Mutating an antibody Fv against a bacterial BolA family transcriptional regulator

The surface covered by this antibody was a mostly helical patch of a bacterial BolA family transcriptional regulator. There, a short loop led into a helix displaying a valine among charged and polar side chains.

Target sequence: MYREPRGSVTRAGVNPEEMQKRIETAIPGASARVEGADRHFSAVVVAPAFEGRTRVEQHQMIYALFREEMASEEVHALALRTCTPAEREKETQNVAGHP

Starting Fv: VH: DVQLQESGPSLVKPSQTLSLTCSVTGDSITNYGYSWIRKFPGNRLEYMGFVFANGDIQYNPSLKSRISITRDTSKNQYYLDLNSVTTEDTATYYCANLNGRYWGQGTLVTVSA VL: DIVLTQSPATLSVTPGNSVSLSCRASQSIESDVHWYQQKSHESPRLLIKYADTLESGIPSRFSGSGSGTDFTLSINSVETEDFGMYFCQQDSTVPLTFGGGTKLEIK

All structures and outcomes here were computed rather than measured, with each effect reflecting how a predicted interface was rated. HC and LC mark the antibody's heavy and light chains, each numbered sequentially rather than by an antibody scheme.

In the starting model, the HC met target loop residues G52 and R53 and followed the helix from V56 to R67, while the LC contacted target R55, V56 and K90. Each trial mutated the incumbent, the best design up to that point, and was compared with it.

Trial 1. HC D56E and HC Q58Y, both in CDR-H2, together ranked higher and were carried forward. HC E56, one methylene longer than aspartate, kept the hydrogen bond to target Q60 and the salt bridge with target R67. HC position 58 made no lasting contact before or after. The contacts therefore did not explain the gain, and neither mutation could be credited alone.

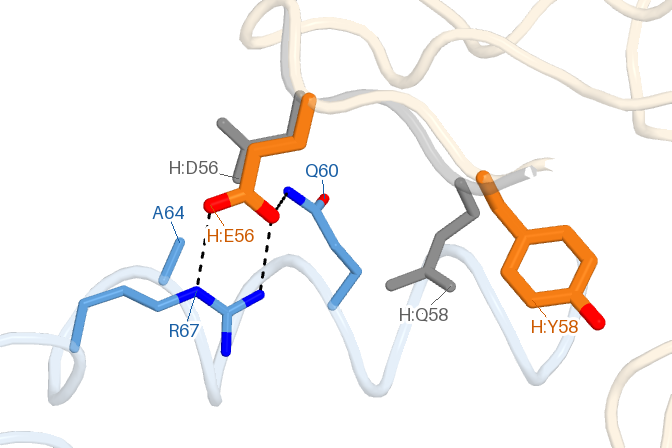
HC D56E and HC Q58Y, with old side chains in gray, new ones in orange, and target Q60, A64 and R67 in blue. Throughout, dashed lines are the polar contacts of just the one model drawn; a bond that most other predictions lack is treated as absent in the text.

Trial 2. HC E56Q was expected to reduce affinity, so the glutamate stayed. Glutamine has nearly the same shape but no charge: it still hydrogen-bonded to target Q60 but lost the salt bridge with target R67. This close comparison suggested that the charge pair contributed something the hydrogen bond alone could not.

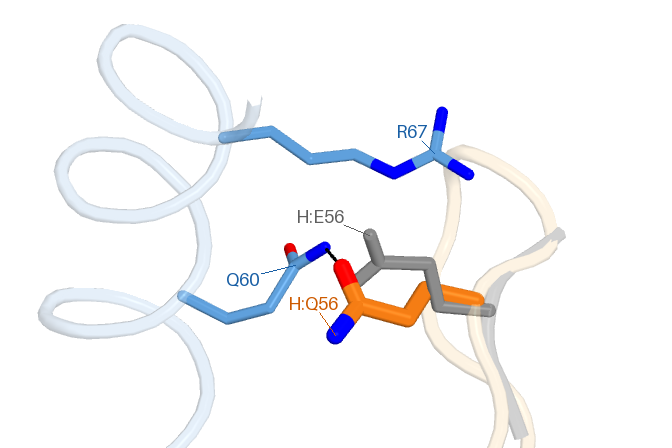
HC E56Q with target Q60 and R67.

Trial 3. Combining HC N99M in CDR-H3 with LC I29V in CDR-L1 was expected to enhance affinity, and the pair joined the incumbent. HC N99 had hydrogen-bonded to the backbone of target G52, whereas methionine lay against target R53 and T54. Its flexible, nonpolar chain may have fitted the loop better. LC position 29 had no persistent contact in either form, although an indirect contribution remained possible.

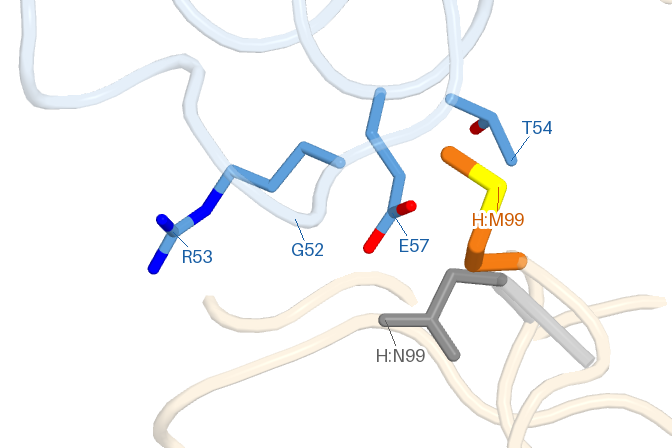
HC N99M with target G52, R53, T54 and E57.

Trial 4. LC V94L in CDR-L3 left the ranking about the same and was not kept. Valine had only grazed target V56, and the longer leucine packed against it. Closer hydrophobic contact at this spot brought no evident benefit.

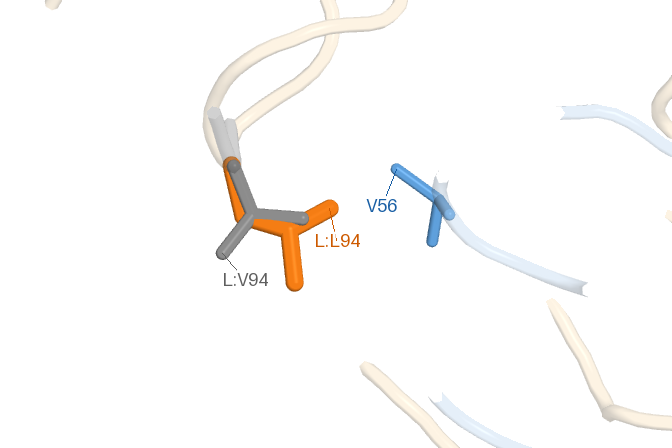
LC V94L with target V56.

Trial 5. With LC D32W and LC D91Q, the design ranked far lower and was discarded. LC D32 had formed a salt bridge with target R55, while LC D91 had hydrogen-bonded to the backbone of target R55 and V56. The antibody now sat differently, with the tryptophan against target N15, P16, G36 and F41, and the glutamine at target G36 and A37. Removing both acids probably undermined the original placement, though their shares could not be separated.

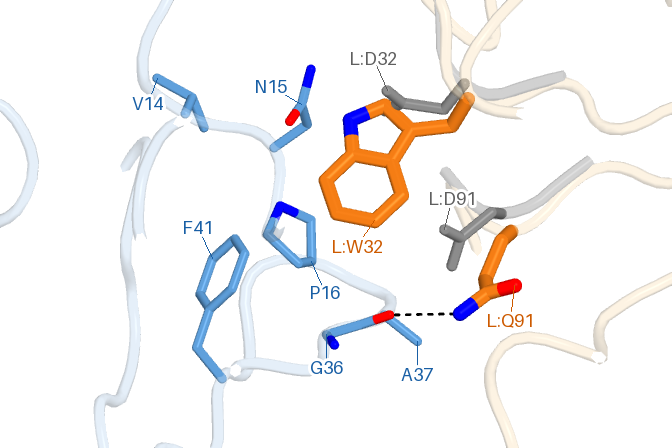
LC D32W and LC D91Q with target N15, P16, G36, A37 and F41, the old binder superimposed on the new pose.

Trial 6. HC Y32F in CDR-H1 made no appreciable difference to expected affinity, and the incumbent stood. Both rings rested against target R53. Phenylalanine lacks only the tyrosine hydroxyl, so that group appeared to add little.

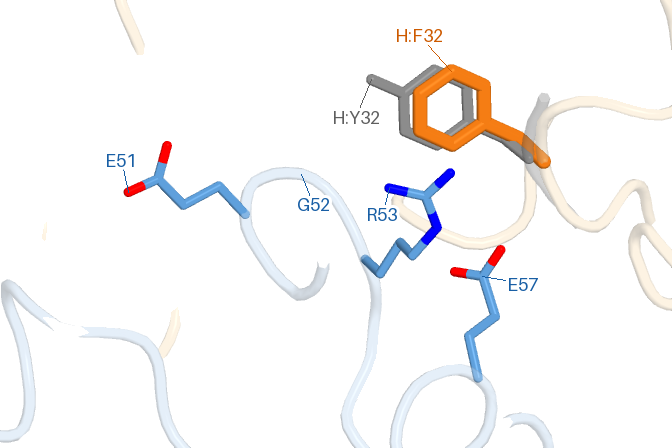
HC Y32F with target E51, G52, R53 and E57.

Trial 7. HC G33R was expected to reduce affinity sharply and was rejected. The backbone of this CDR-H1 glycine had hydrogen-bonded to target E57. The variant could not be placed reliably on the target, leaving its contacts unknown. Where the backbone approached so closely, there was plausibly no room for an arginine side chain.

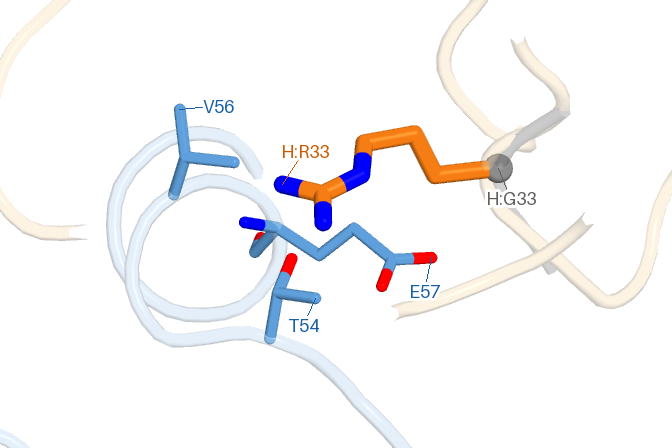
HC G33R laid onto the earlier design's pose, with target T54, V56 and E57.

Trial 8. HC Y32A ranked about level with the incumbent and was not adopted. Alanine merely brushed target R53 and E57, while elsewhere HC F50 picked up a contact with target V56. Either the tyrosine ring's packing on target R53 was worth little, or the added contact offset its loss.

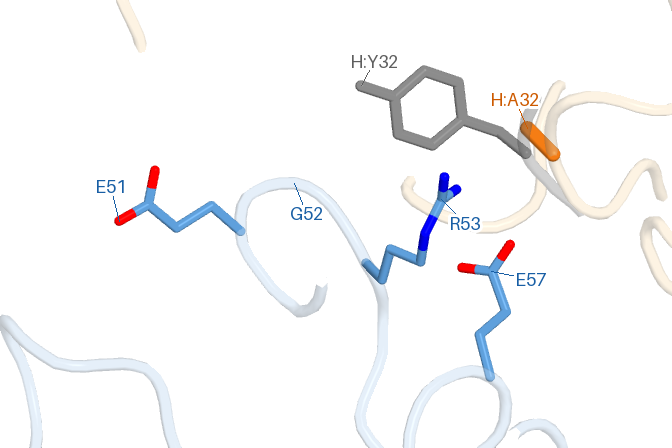
HC Y32A with target E51, G52, R53 and E57.

Trial 9. Pairing HC Y32L with LC Y50V ranked lower, and neither was kept. Leucine still packed against target R53. In CDR-L2, LC Y50 had lain against target R55 and hydrogen-bonded to the backbone of target R53 and R55, but valine scarcely reached target R55 and E87. LC D91 also lost its packing on target R55 and its bond to the target V56 backbone. New packing by HC F50, HC M99 and LC V94 did not compensate. Given the earlier tolerance at HC position 32, the LC mutation was the likelier cause, though it was not tested alone.

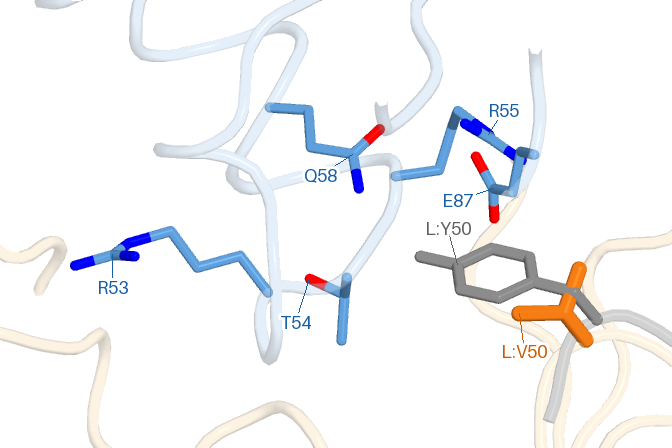
LC Y50V with target R53, T54, R55, Q58 and E87.

Trial 10. HC F52H in CDR-H2 was expected to reduce affinity, leaving the incumbent in place. Phenylalanine had spanned target V56, E57 and Q60, whereas histidine retained only Q60. The smaller, more polar ring seemed a poorer cover for this face of the helix, even though HC F50 gained contact with target V56.

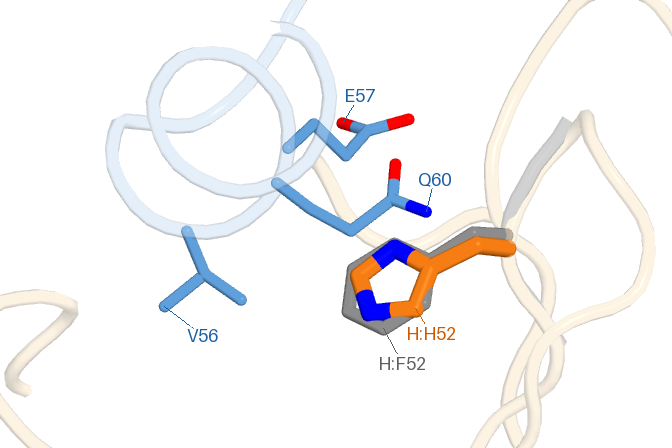
HC F52H with target V56, E57 and Q60.

Trial 11. LC D32N together with LC D91S ranked far lower and was dropped. The salt bridge and backbone bonds around target R55 gave way to a different pose, in which LC N32 grazed target N15 and LC S91 formed a backbone-to-backbone hydrogen bond with target D38. Small neutral replacements had now fared like the larger ones of trial 5, pointing to loss of the carboxylates more than to crowding.

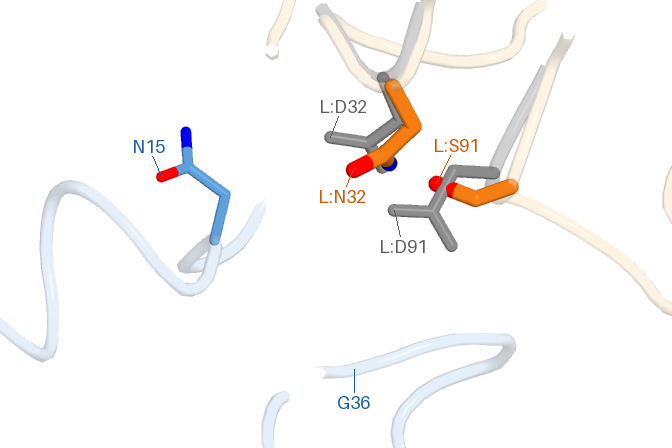
LC D91S and LC D32N with target N15 and G36, the old binder superimposed on the new pose.

Trial 12. HC L98P and LC L96V were jointly expected to reduce affinity greatly, so both leucines stayed. HC L98 had packed against target E57 and LC L96 against target V56, but the variant had no dependable placement. Proline may have distorted CDR-H3 by restricting its backbone, or the shorter valine may have left a gap; the trial could not distinguish these possibilities.

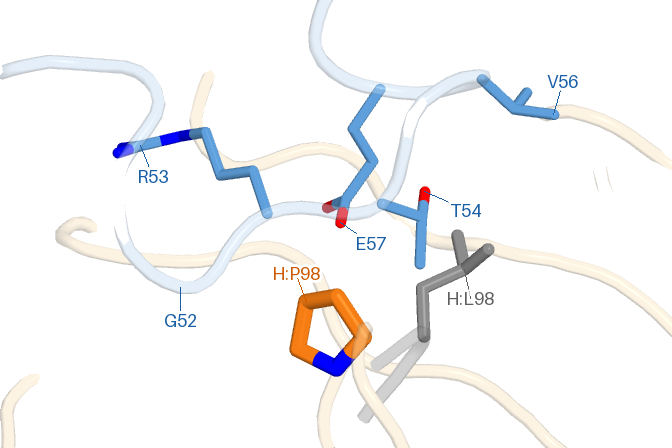
HC L98P with target G52, R53, T54, V56 and E57.

Trial 13. HC Y32H ranked higher and became part of the incumbent. Where tyrosine had packed against target R53, histidine formed a hydrogen bond to it. A well-placed polar ring atom would explain why histidine helped when phenylalanine and alanine had not. HC F50 also gained contact with target V56, but that had happened in trial 8 without improvement.

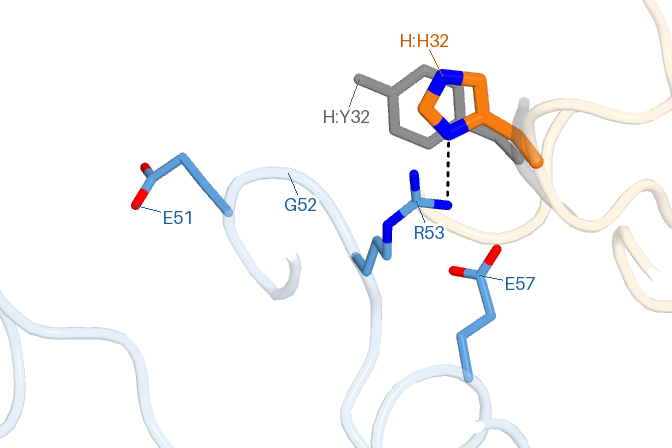
HC Y32H with target E51, G52, R53 and E57.

Trial 14. The variant carrying HC N54R and LC D32N ranked far lower and was set aside. HC position 54 traded its hydrogen bond to target Q60 for packing on target A64. LC N32 stayed against target R55, with a hydrogen bond replacing the salt bridge. Both mutations made the antibody more positive against an arginine-rich surface, and either or both could have caused the drop.

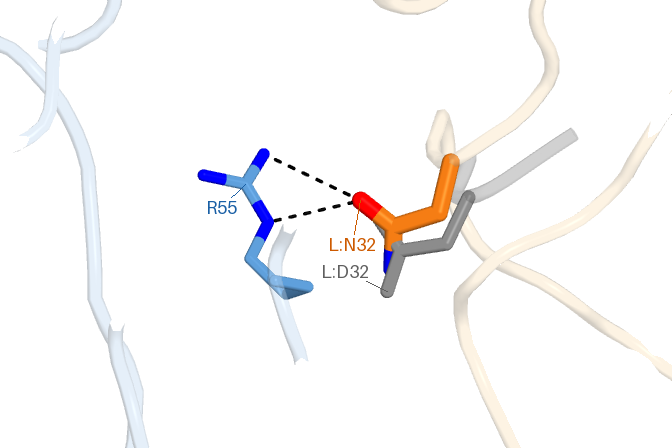
LC D32N with target R55.

Trial 15. HC N54K with LC D91Y was expected to reduce affinity severely, and the incumbent was retained. The mutations removed the amide that bonded to target Q60 and the carboxylate that bonded to the backbone of target R55 and V56. No trustworthy pose emerged, so lost hydrogen bonds, added positive charge and crowding by tyrosine all remained possible explanations.

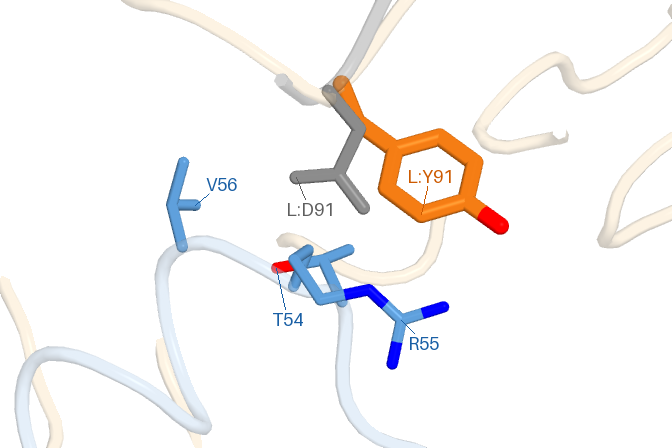
LC D91Y laid onto the earlier design's pose, with target T54, R55 and V56.

The best design overall came from trial 13 and carried HC Y32H, D56E, Q58Y and N99M, plus LC I29V. It ranked far higher than the starting Fv, and its interface was predicted with confidence.

Final Fv: VH: DVQLQESGPSLVKPSQTLSLTCSVTGDSITNHGYSWIRKFPGNRLEYMGFVFANGEIYYNPSLKSRISITRDTSKNQYYLDLNSVTTEDTATYYCANLMGRYWGQGTLVTVSA VL: DIVLTQSPATLSVTPGNSVSLSCRASQSVESDVHWYQQKSHESPRLLIKYADTLESGIPSRFSGSGSGTDFTLSINSVETEDFGMYFCQQDSTVPLTFGGGTKLEIK

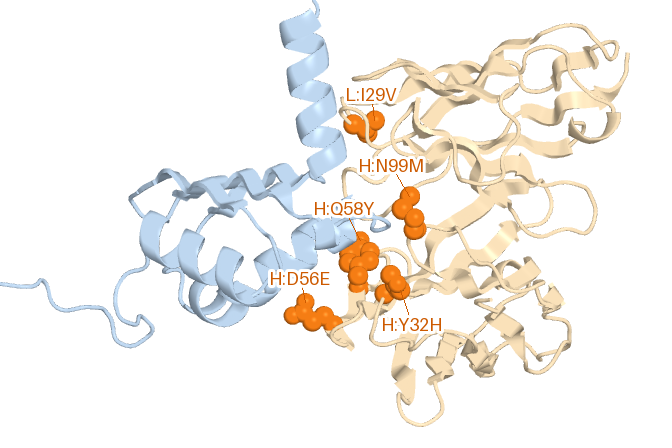
The whole final complex, with the target in pale blue, the binder in pale orange and side chains that differ from the start as orange spheres.

For this target, the predictions favored acidic residues facing its arginines: LC D32 at target R55, with LC D91 bonding to the adjoining backbone, and HC E56 at target R67. They favored aromatic cover from HC F52 across target V56, E57 and Q60, and probably from LC Y50 at target R55. Along the target loop, they preferred a hydrogen-bonding histidine at HC position 32 and, on the evidence of a paired mutation, methionine at HC position 99.

The predictions disfavored neutralizing those acids, replacing HC G33 with a bulky arginine, or making HC F52 smaller and more polar. Paired trials also argued for keeping HC L98 and LC L96 and for avoiding a basic residue in place of HC N54. Extra hydrophobic bulk at LC position 94 offered no predicted advantage.